# A minibinder on a Streptomycetaceae ATPase domain

The starting design was a 70-residue minibinder, modelled against the strands and neighboring loops of a histidine kinase/HSP90-like ATPase domain-containing protein from Streptomycetaceae.

Target sequence: MTATTFGTGPAADLSAQFPVLPAPRPGLFLRQRLGGITAHLTADQETVHTVRSLALTVLVAHGVDLETAESAQLVLSELIGNAVRAGGEHVPLVVEVHRAEHDAVVTVHDPLADVGPRRTGTAPDSDEAESGRGLVLLDVLAPGWTVSPSAIGKRIRCRIPAAS

Starting design: MKRKIPTKEEILSDPELRAEYKEFMRGFAELVRAKGFNLPTTEEEVAALSPEDRAFYKKLFPGEVVFLDN

Predicted starting complex, target first:
Amino acid sequence: MTATTFGTGPAADLSAQFPVLPAPRPGLFLRQRLGGITAHLTADQETVHTVRSLALTVLVAHGVDLETAESAQLVLSELIGNAVRAGGEHVPLVVEVHRAEHDAVVTVHDPLADVGPRRTGTAPDSDEAESGRGLVLLDVLAPGWTVSPSAIGKRIRCRIPAAS
Amino acid sequence: MKRKIPTKEEILSDPELRAEYKEFMRGFAELVRAKGFNLPTTEEEVAALSPEDRAFYKKLFPGEVVFLDN
């Protein structure tokens, strides 16, 4: 795929940056952000599937290569899965998915400040084999990922570098 | 019926979008309250945040702050 400058596609490329939603969906509210989207969701099969699909579409529409966008989709799935395992179905999340230079950035804000993946000191995945596998995925696809406390719980931020 | 994903500005300026957002966020906040999650959901809780933390909160939840005032 040839590197494309913004606005060089067909005349309708401006509308292609953000997909058109077919209808409002319970448990999901979307808005644009610079280079991507922000999603407020209560996590269930339908809302998670929709956000995963939108993450891929939005990243590609913003010029992120398909492989990088697919990796971001996997990272997003893992982060949401961790939050659901800890907080149960319908756990309220804020998800940000956007482009940074040629990379993808996935951020999940969840209200479970003391639960879920941790980079620091403790071995939280020693009790949870699935959690340990999730950390390996993040280390591979988004090396240097971070988790930090926030005013609304915690923020997990993953930058997925573009393929060289 | 099709519609675009709105911008922050459209949510803040379009009464129908703002009402939809507020109704969604009220349900979101009720769920947070009911499950005991650690997310500020009342005016008092948001007011207790530092100015920096409140700015962070408002960046994620644009427009009116999410409140459960019942």

The binder's N-terminal loop ran alongside the target, making backbone hydrogen bonds with target L21 and Q32. Helix 2 lay across a surface extending from target F29 to P92, and the following loop and helix 4 gathered around target I152. All structures and binding effects described here were computed, and none was measured.

## The N-terminal loop and helix 4

The first mutant, I to F at position 5, came out level with the starting design in the prediction and was not kept. In the binder's N-terminal loop, I5 rested against target P19, L21, L30, R31 and Q32. Phenylalanine also reached target P22, I37 and L54, but lost a backbone hydrogen bond to Q32. The gain and the loss may have offset each other.

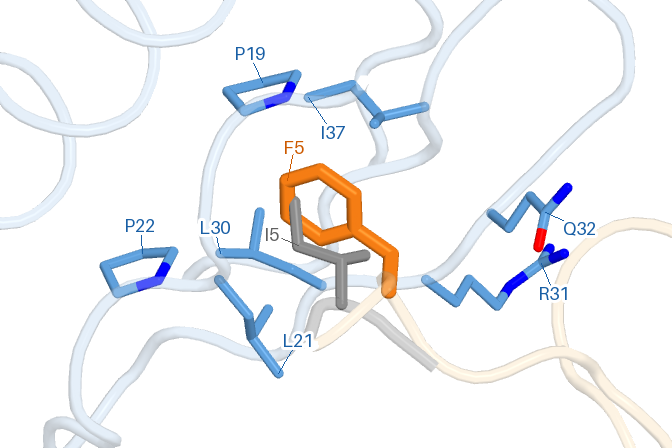
I to F at position 5, with the old side chain in gray, the new one in orange, and target residues including L21, L30, Q32 and I37 in blue. Throughout, dashed lines are the polar contacts of just the one model drawn; a bond that most other predictions lack is treated as absent in the text.

Changing P to F at position 6 was expected to hurt binding. The backbone hydrogen bond with target Q32 remained, another formed with target L30, and the ring met target F29. Binder I5, however, lost its own bond to Q32. Proline restricts backbone motion, so its removal may have cost the loop more than the new contacts repaid.

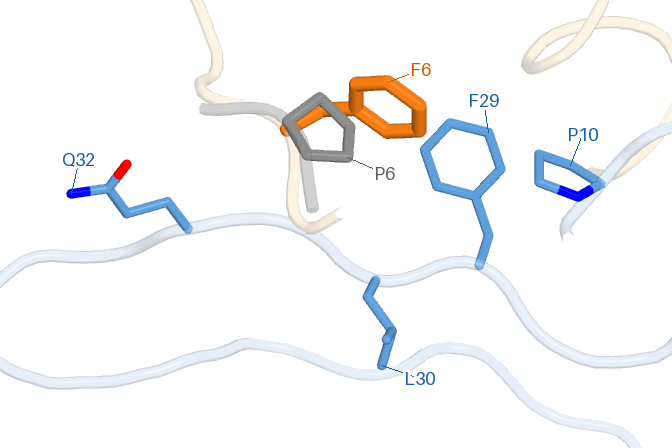
P to F at position 6 near target F29, L30 and Q32, with the old binder superimposed on the new pose.

In helix 4, F to E at position 56 was computed to be neutral, leaving the starting design in place. Packing against target H109, S150 and A151 gave way to a salt bridge with target R155. This site apparently accepted a charge pair about as readily as an aromatic contact.

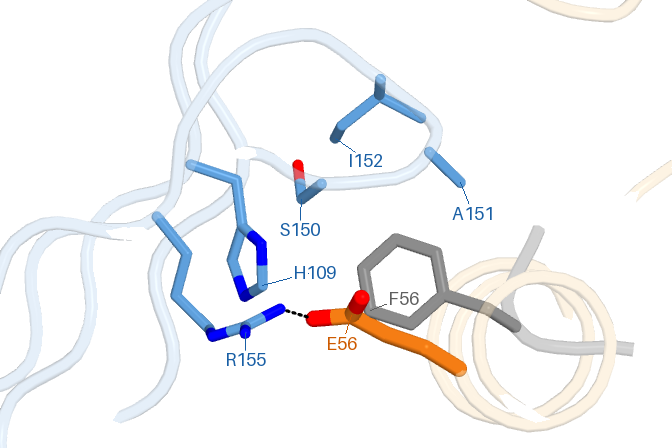
F to E at position 56, beside target H109, S150, A151 and R155.

## Helix 2 and the adjoining loop

L to A at position 31 came out ahead in the prediction, and this mutant became the working design. The helix 2 leucine had leaned on target T42 and H90, which alanine only grazed, while binder F24 gained a contact with target L41. A smaller side chain that suits helices may have let helix 2 settle more comfortably.

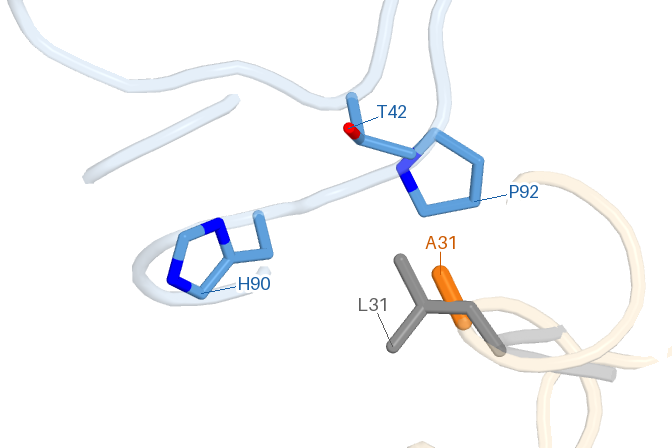
L to A at position 31, with target T42, H90 and P92.

E to W at position 20 was computed to be strongly unfavorable. Tryptophan kept this helix 2 position's contact with target F29 and added target P24, but binder F24 parted from target L41. The bulky ring or the missing charge may have disturbed the fit, although the contacts did not explain so large a setback.

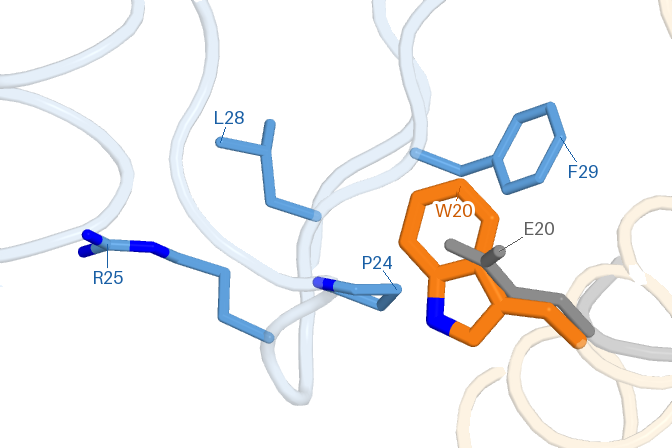
E to W at position 20, among target P24, R25, L28 and F29.

The mutant with V to I at position 32 fell behind the working design in the prediction. Both side chains touched target P92, so the extra carbon found no new partner, and binder F24 lost target L41. Isoleucine, branched close to the backbone like valine, perhaps added bulk to helix 2 without useful reach.

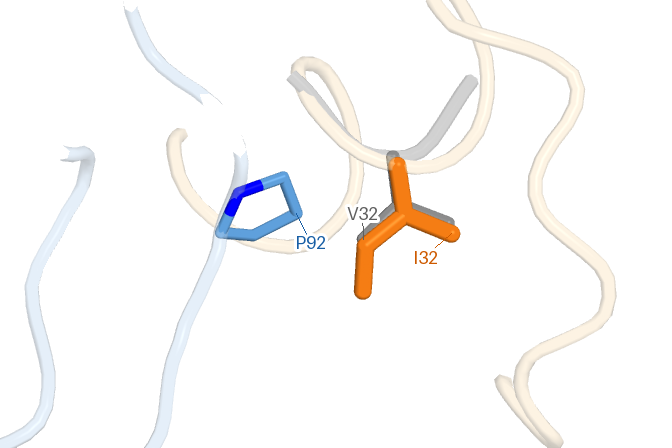
V to I at position 32, next to target P92.

Predicted binding was essentially unchanged by L to F at position 39, which was set aside. Either residue, in the loop after helix 2, lay against target I152. The ring brought no additional partner, and binder L60 lost both its contact with I152 and a backbone hydrogen bond to target H40, apparently at little net cost.

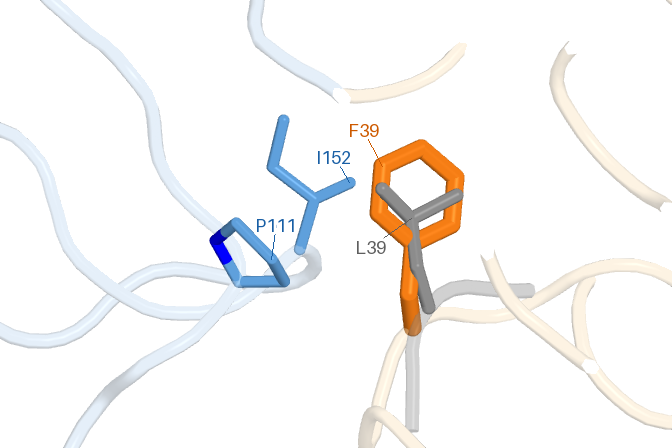
L to F at position 39, near target P111 and I152.

## The N-terminal tip

K to M at position 2 was computed to be unfavorable. Methionine touched target V20 just as lysine had, so removing the charge gained nothing evident locally. Farther away, binder A31 picked up target P92, but binder F37 lost target V91 and P92, and binder F24 lost target L41. The cost may have come from these distant shifts.

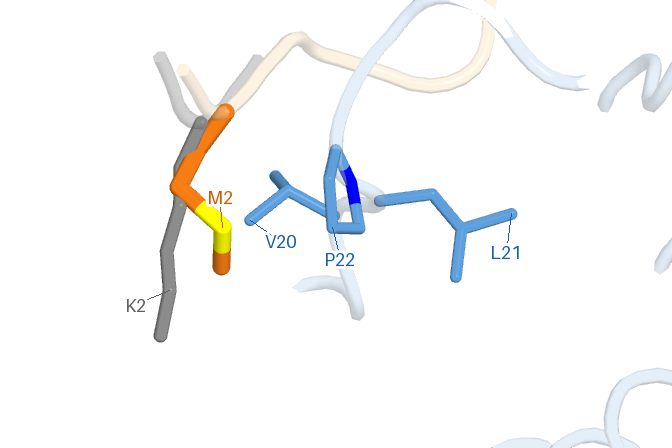
K to M at position 2, alongside target V20, L21 and P22.

The neighboring mutation, M to W at position 1, was also expected to hurt. Methionine had scarcely reached target A23, whereas tryptophan lay against both P22 and A23. Meanwhile, binder R3 lost target P24 and binder F24 lost target L41. Extra contact at a presumably mobile chain end seemed a poor exchange for that packing.

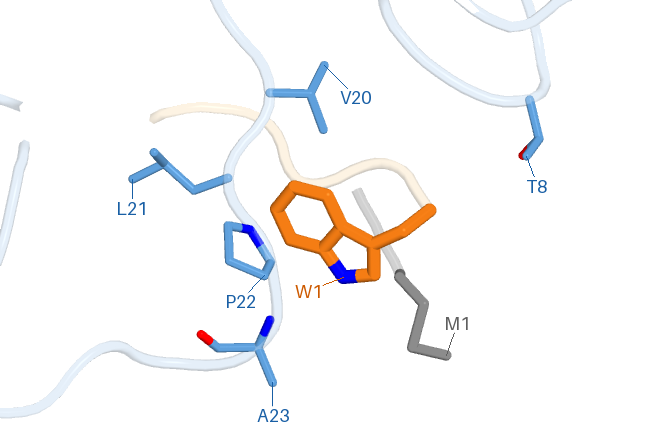
M to W at position 1, with target V20, L21, P22 and A23.

## Around target P92, P111 and I152

V to F at position 32 was computed to be favorable and joined A31 in the working design. Where valine had met only target P92, phenylalanine spanned P92, P111 and I152. Binder F28 also gained target H40 and V94, though some contacts disappeared, including a hydrogen bond from binder K35 to the backbone of target E89. The ring probably supplied the reach across this nonpolar patch that isoleucine had lacked. Binder F24 lost target L41 here too, so that loss alone was a weak explanation for the earlier setbacks.

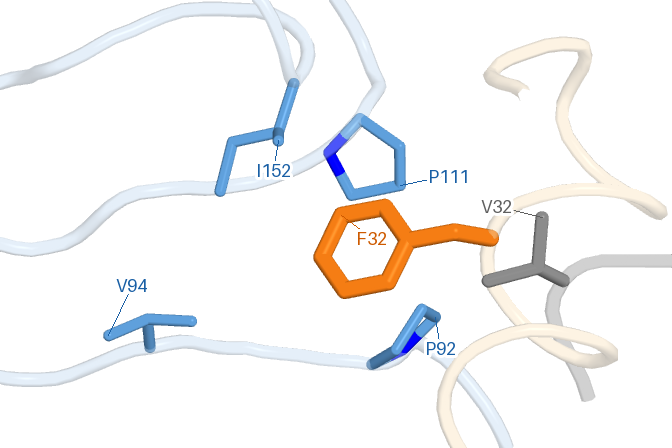
V to F at position 32, among target P92, V94, P111 and I152.

With K to V at position 35, the design came out far behind in the prediction. In the working design, this helix 2 lysine lay against target P111 and hydrogen-bonded to the backbone of target G87. The mutant could not be placed reliably, leaving its contacts unknown. Valine has neither lysine's length nor its amino group and is less suited to helices, any of which might have mattered.

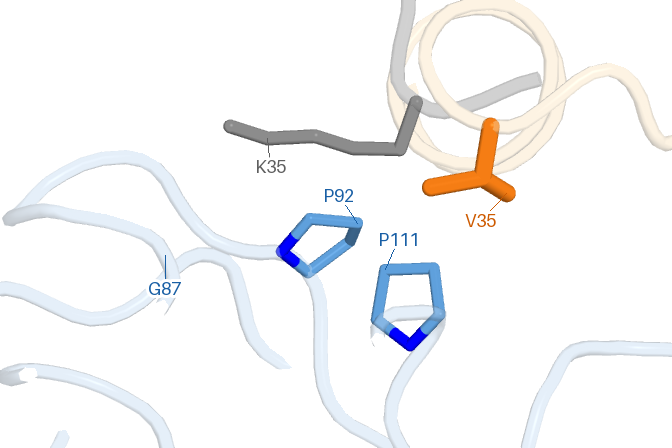
K to V at position 35 near target G87, P92 and P111, with the mutant superimposed on the earlier design's pose.

F to Y at position 56 made no appreciable difference to predicted binding and was not adopted. The helix 4 ring stayed on target H109 but exchanged S150, A151 and I152 for contact with R155 and a hydrogen bond to E96. As with glutamate, a polar interaction seemed to compensate for lost packing without surpassing it.

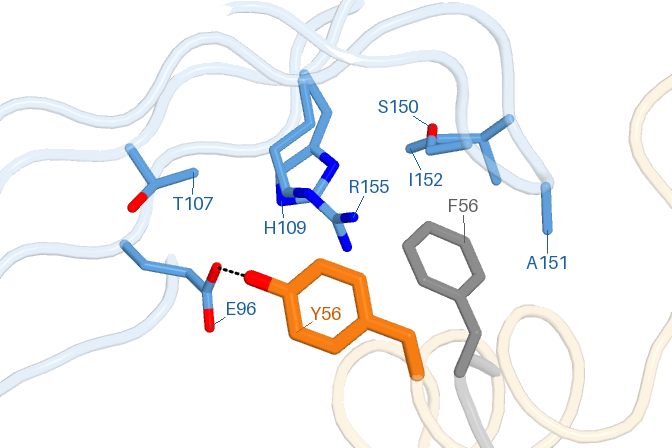
F to Y at position 56, with target E96, H109, S150, A151, I152 and R155.

The prediction for F to Y at position 32 was about even, so phenylalanine stayed. Tyrosine preserved the contacts with target P92, P111 and I152 and added a hydrogen bond to the I152 backbone. The shared ring appeared to be what counted, with the new bond perhaps only repaying the cost of taking a hydroxyl out of water.

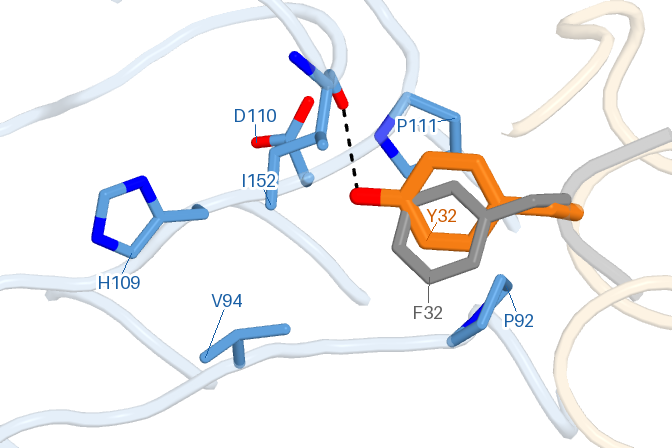
F to Y at position 32, beside target P92, P111 and I152.

## Along the strand bearing target F29

I to E at position 5 was expected to hurt. Glutamate retained target L30 and R31 and the backbone hydrogen bond to Q32, but let go of P19 and L21. Binder R3 also lost its backbone pairing with target L21. Together with the neutral phenylalanine mutant, this suggested a site that tolerated a larger hydrophobic group but was poorly suited to a carboxylate.

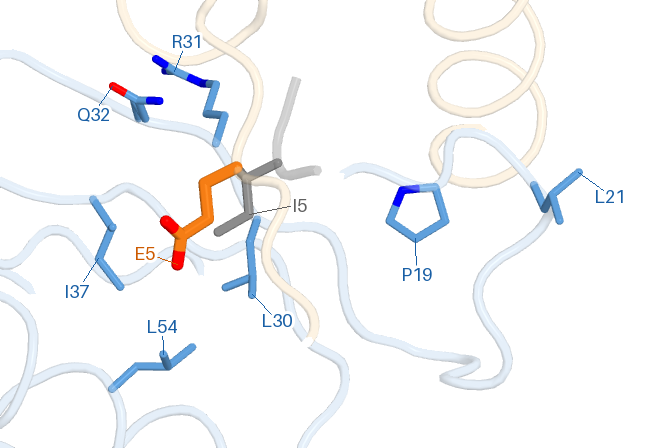
I to E at position 5, among target P19, L21, L30, R31 and Q32.

Replacing F with I at position 24 put the mutant far behind in the prediction. From helix 2, the ring had covered target G27, L28, F29 and H40, of which isoleucine kept only F29. The backbone pairing of binder R3 with target L21 also disappeared. Hydrophobic character alone seemed insufficient where a broad, flat ring had bridged several residues.

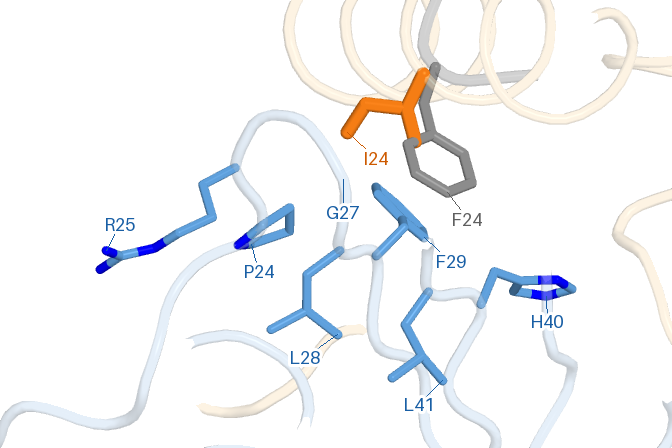
F to I at position 24, with target G27, L28, F29 and H40.

## The flanks of helix 2 and helix 4

F to V at position 37 was expected to help, and it was carried into the working design. This loop residue kept target P111 and I152 while giving up G153, and binder Y57 lost a hydrogen bond to the backbone of target A151. Those losses did not explain the improvement. With a ring now at binder position 32 on the same patch, a smaller neighbor may have eased crowding.

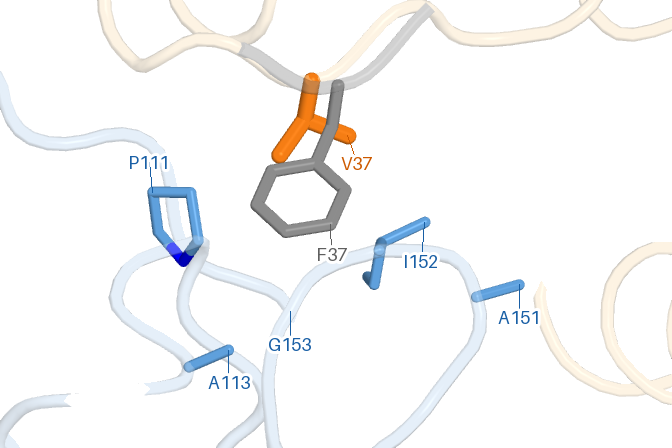
F to V at position 37, near target P111, I152 and G153.

L to Y at position 17 was computed to be neutral and was not retained. Both residues merely brushed target F29 from helix 2, which probably left the added ring and hydroxyl with little to engage.

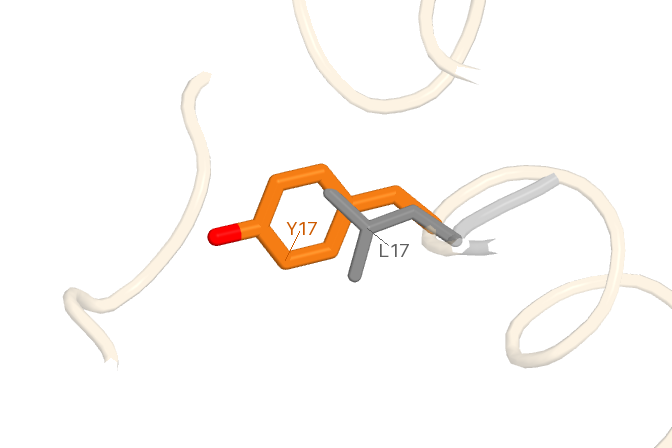
L to Y at position 17, with no target residue close enough to be drawn.

K to D at position 59 came out level in the prediction, and lysine remained. The hydrogen bond from this helix 4 position to target R31 survived, as a backbone interaction often does when a side chain changes. Aspartate brought a negative charge near target E96, but any repulsion was apparently too weak to matter.

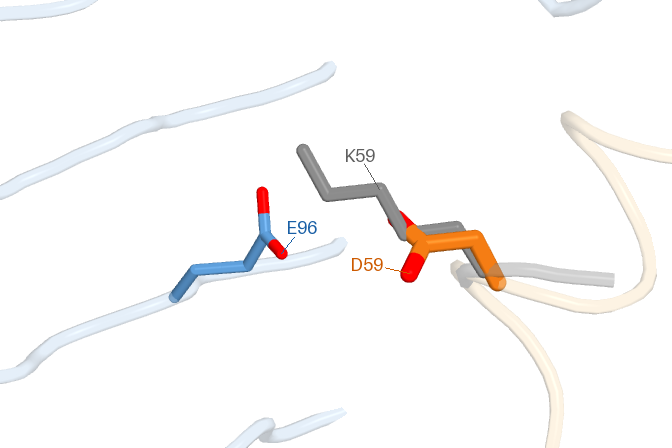
K to D at position 59, near target E96.

## The interface as a whole

The best design combined L to A at position 31, V to F at position 32 and F to V at position 37. It came out far ahead of the starting design in the prediction, and its interface was modelled with confidence.

Final design: MKRKIPTKEEILSDPELRAEYKEFMRGFAEAFRAKGVNLPTTEEEVAALSPEDRAFYKKLFPGEVVFLDN

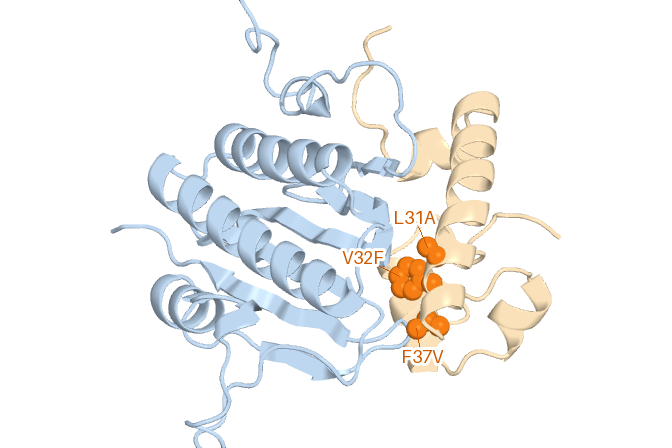
The final complex, with the target in pale blue, the binder in pale orange, and the side chains at mutated positions 31, 32 and 37 as orange spheres.

The predictions favored a largely nonpolar binding face with aromatic rings along helix 2. Binder F24 covered the region around target F29 and H40, while F or Y at position 32 spanned target P92, P111 and I152. Nearby, smaller side chains were preferred: alanine at 31 and valine at 37, the latter tested only alongside F32. Position 5 suited a hydrophobic I or F, and position 35 favored lysine, which reached the target backbone, over valine. Binder F28 and L60 also made broad contacts, though neither was varied. Positions 17, 39, 56 and 59 tolerated the alternatives tried.

The changes to avoid, according to the predictions, were above all tryptophan at 20, isoleucine at 24 and valine at 35. Isoleucine at 32 was also disfavored, as were tryptophan at 1, methionine at 2, glutamate at 5 and phenylalanine at 6 in the N-terminal loop. Added bulk was computed to help only where a ring could reach across the target's nonpolar patch around P92, P111 and I152.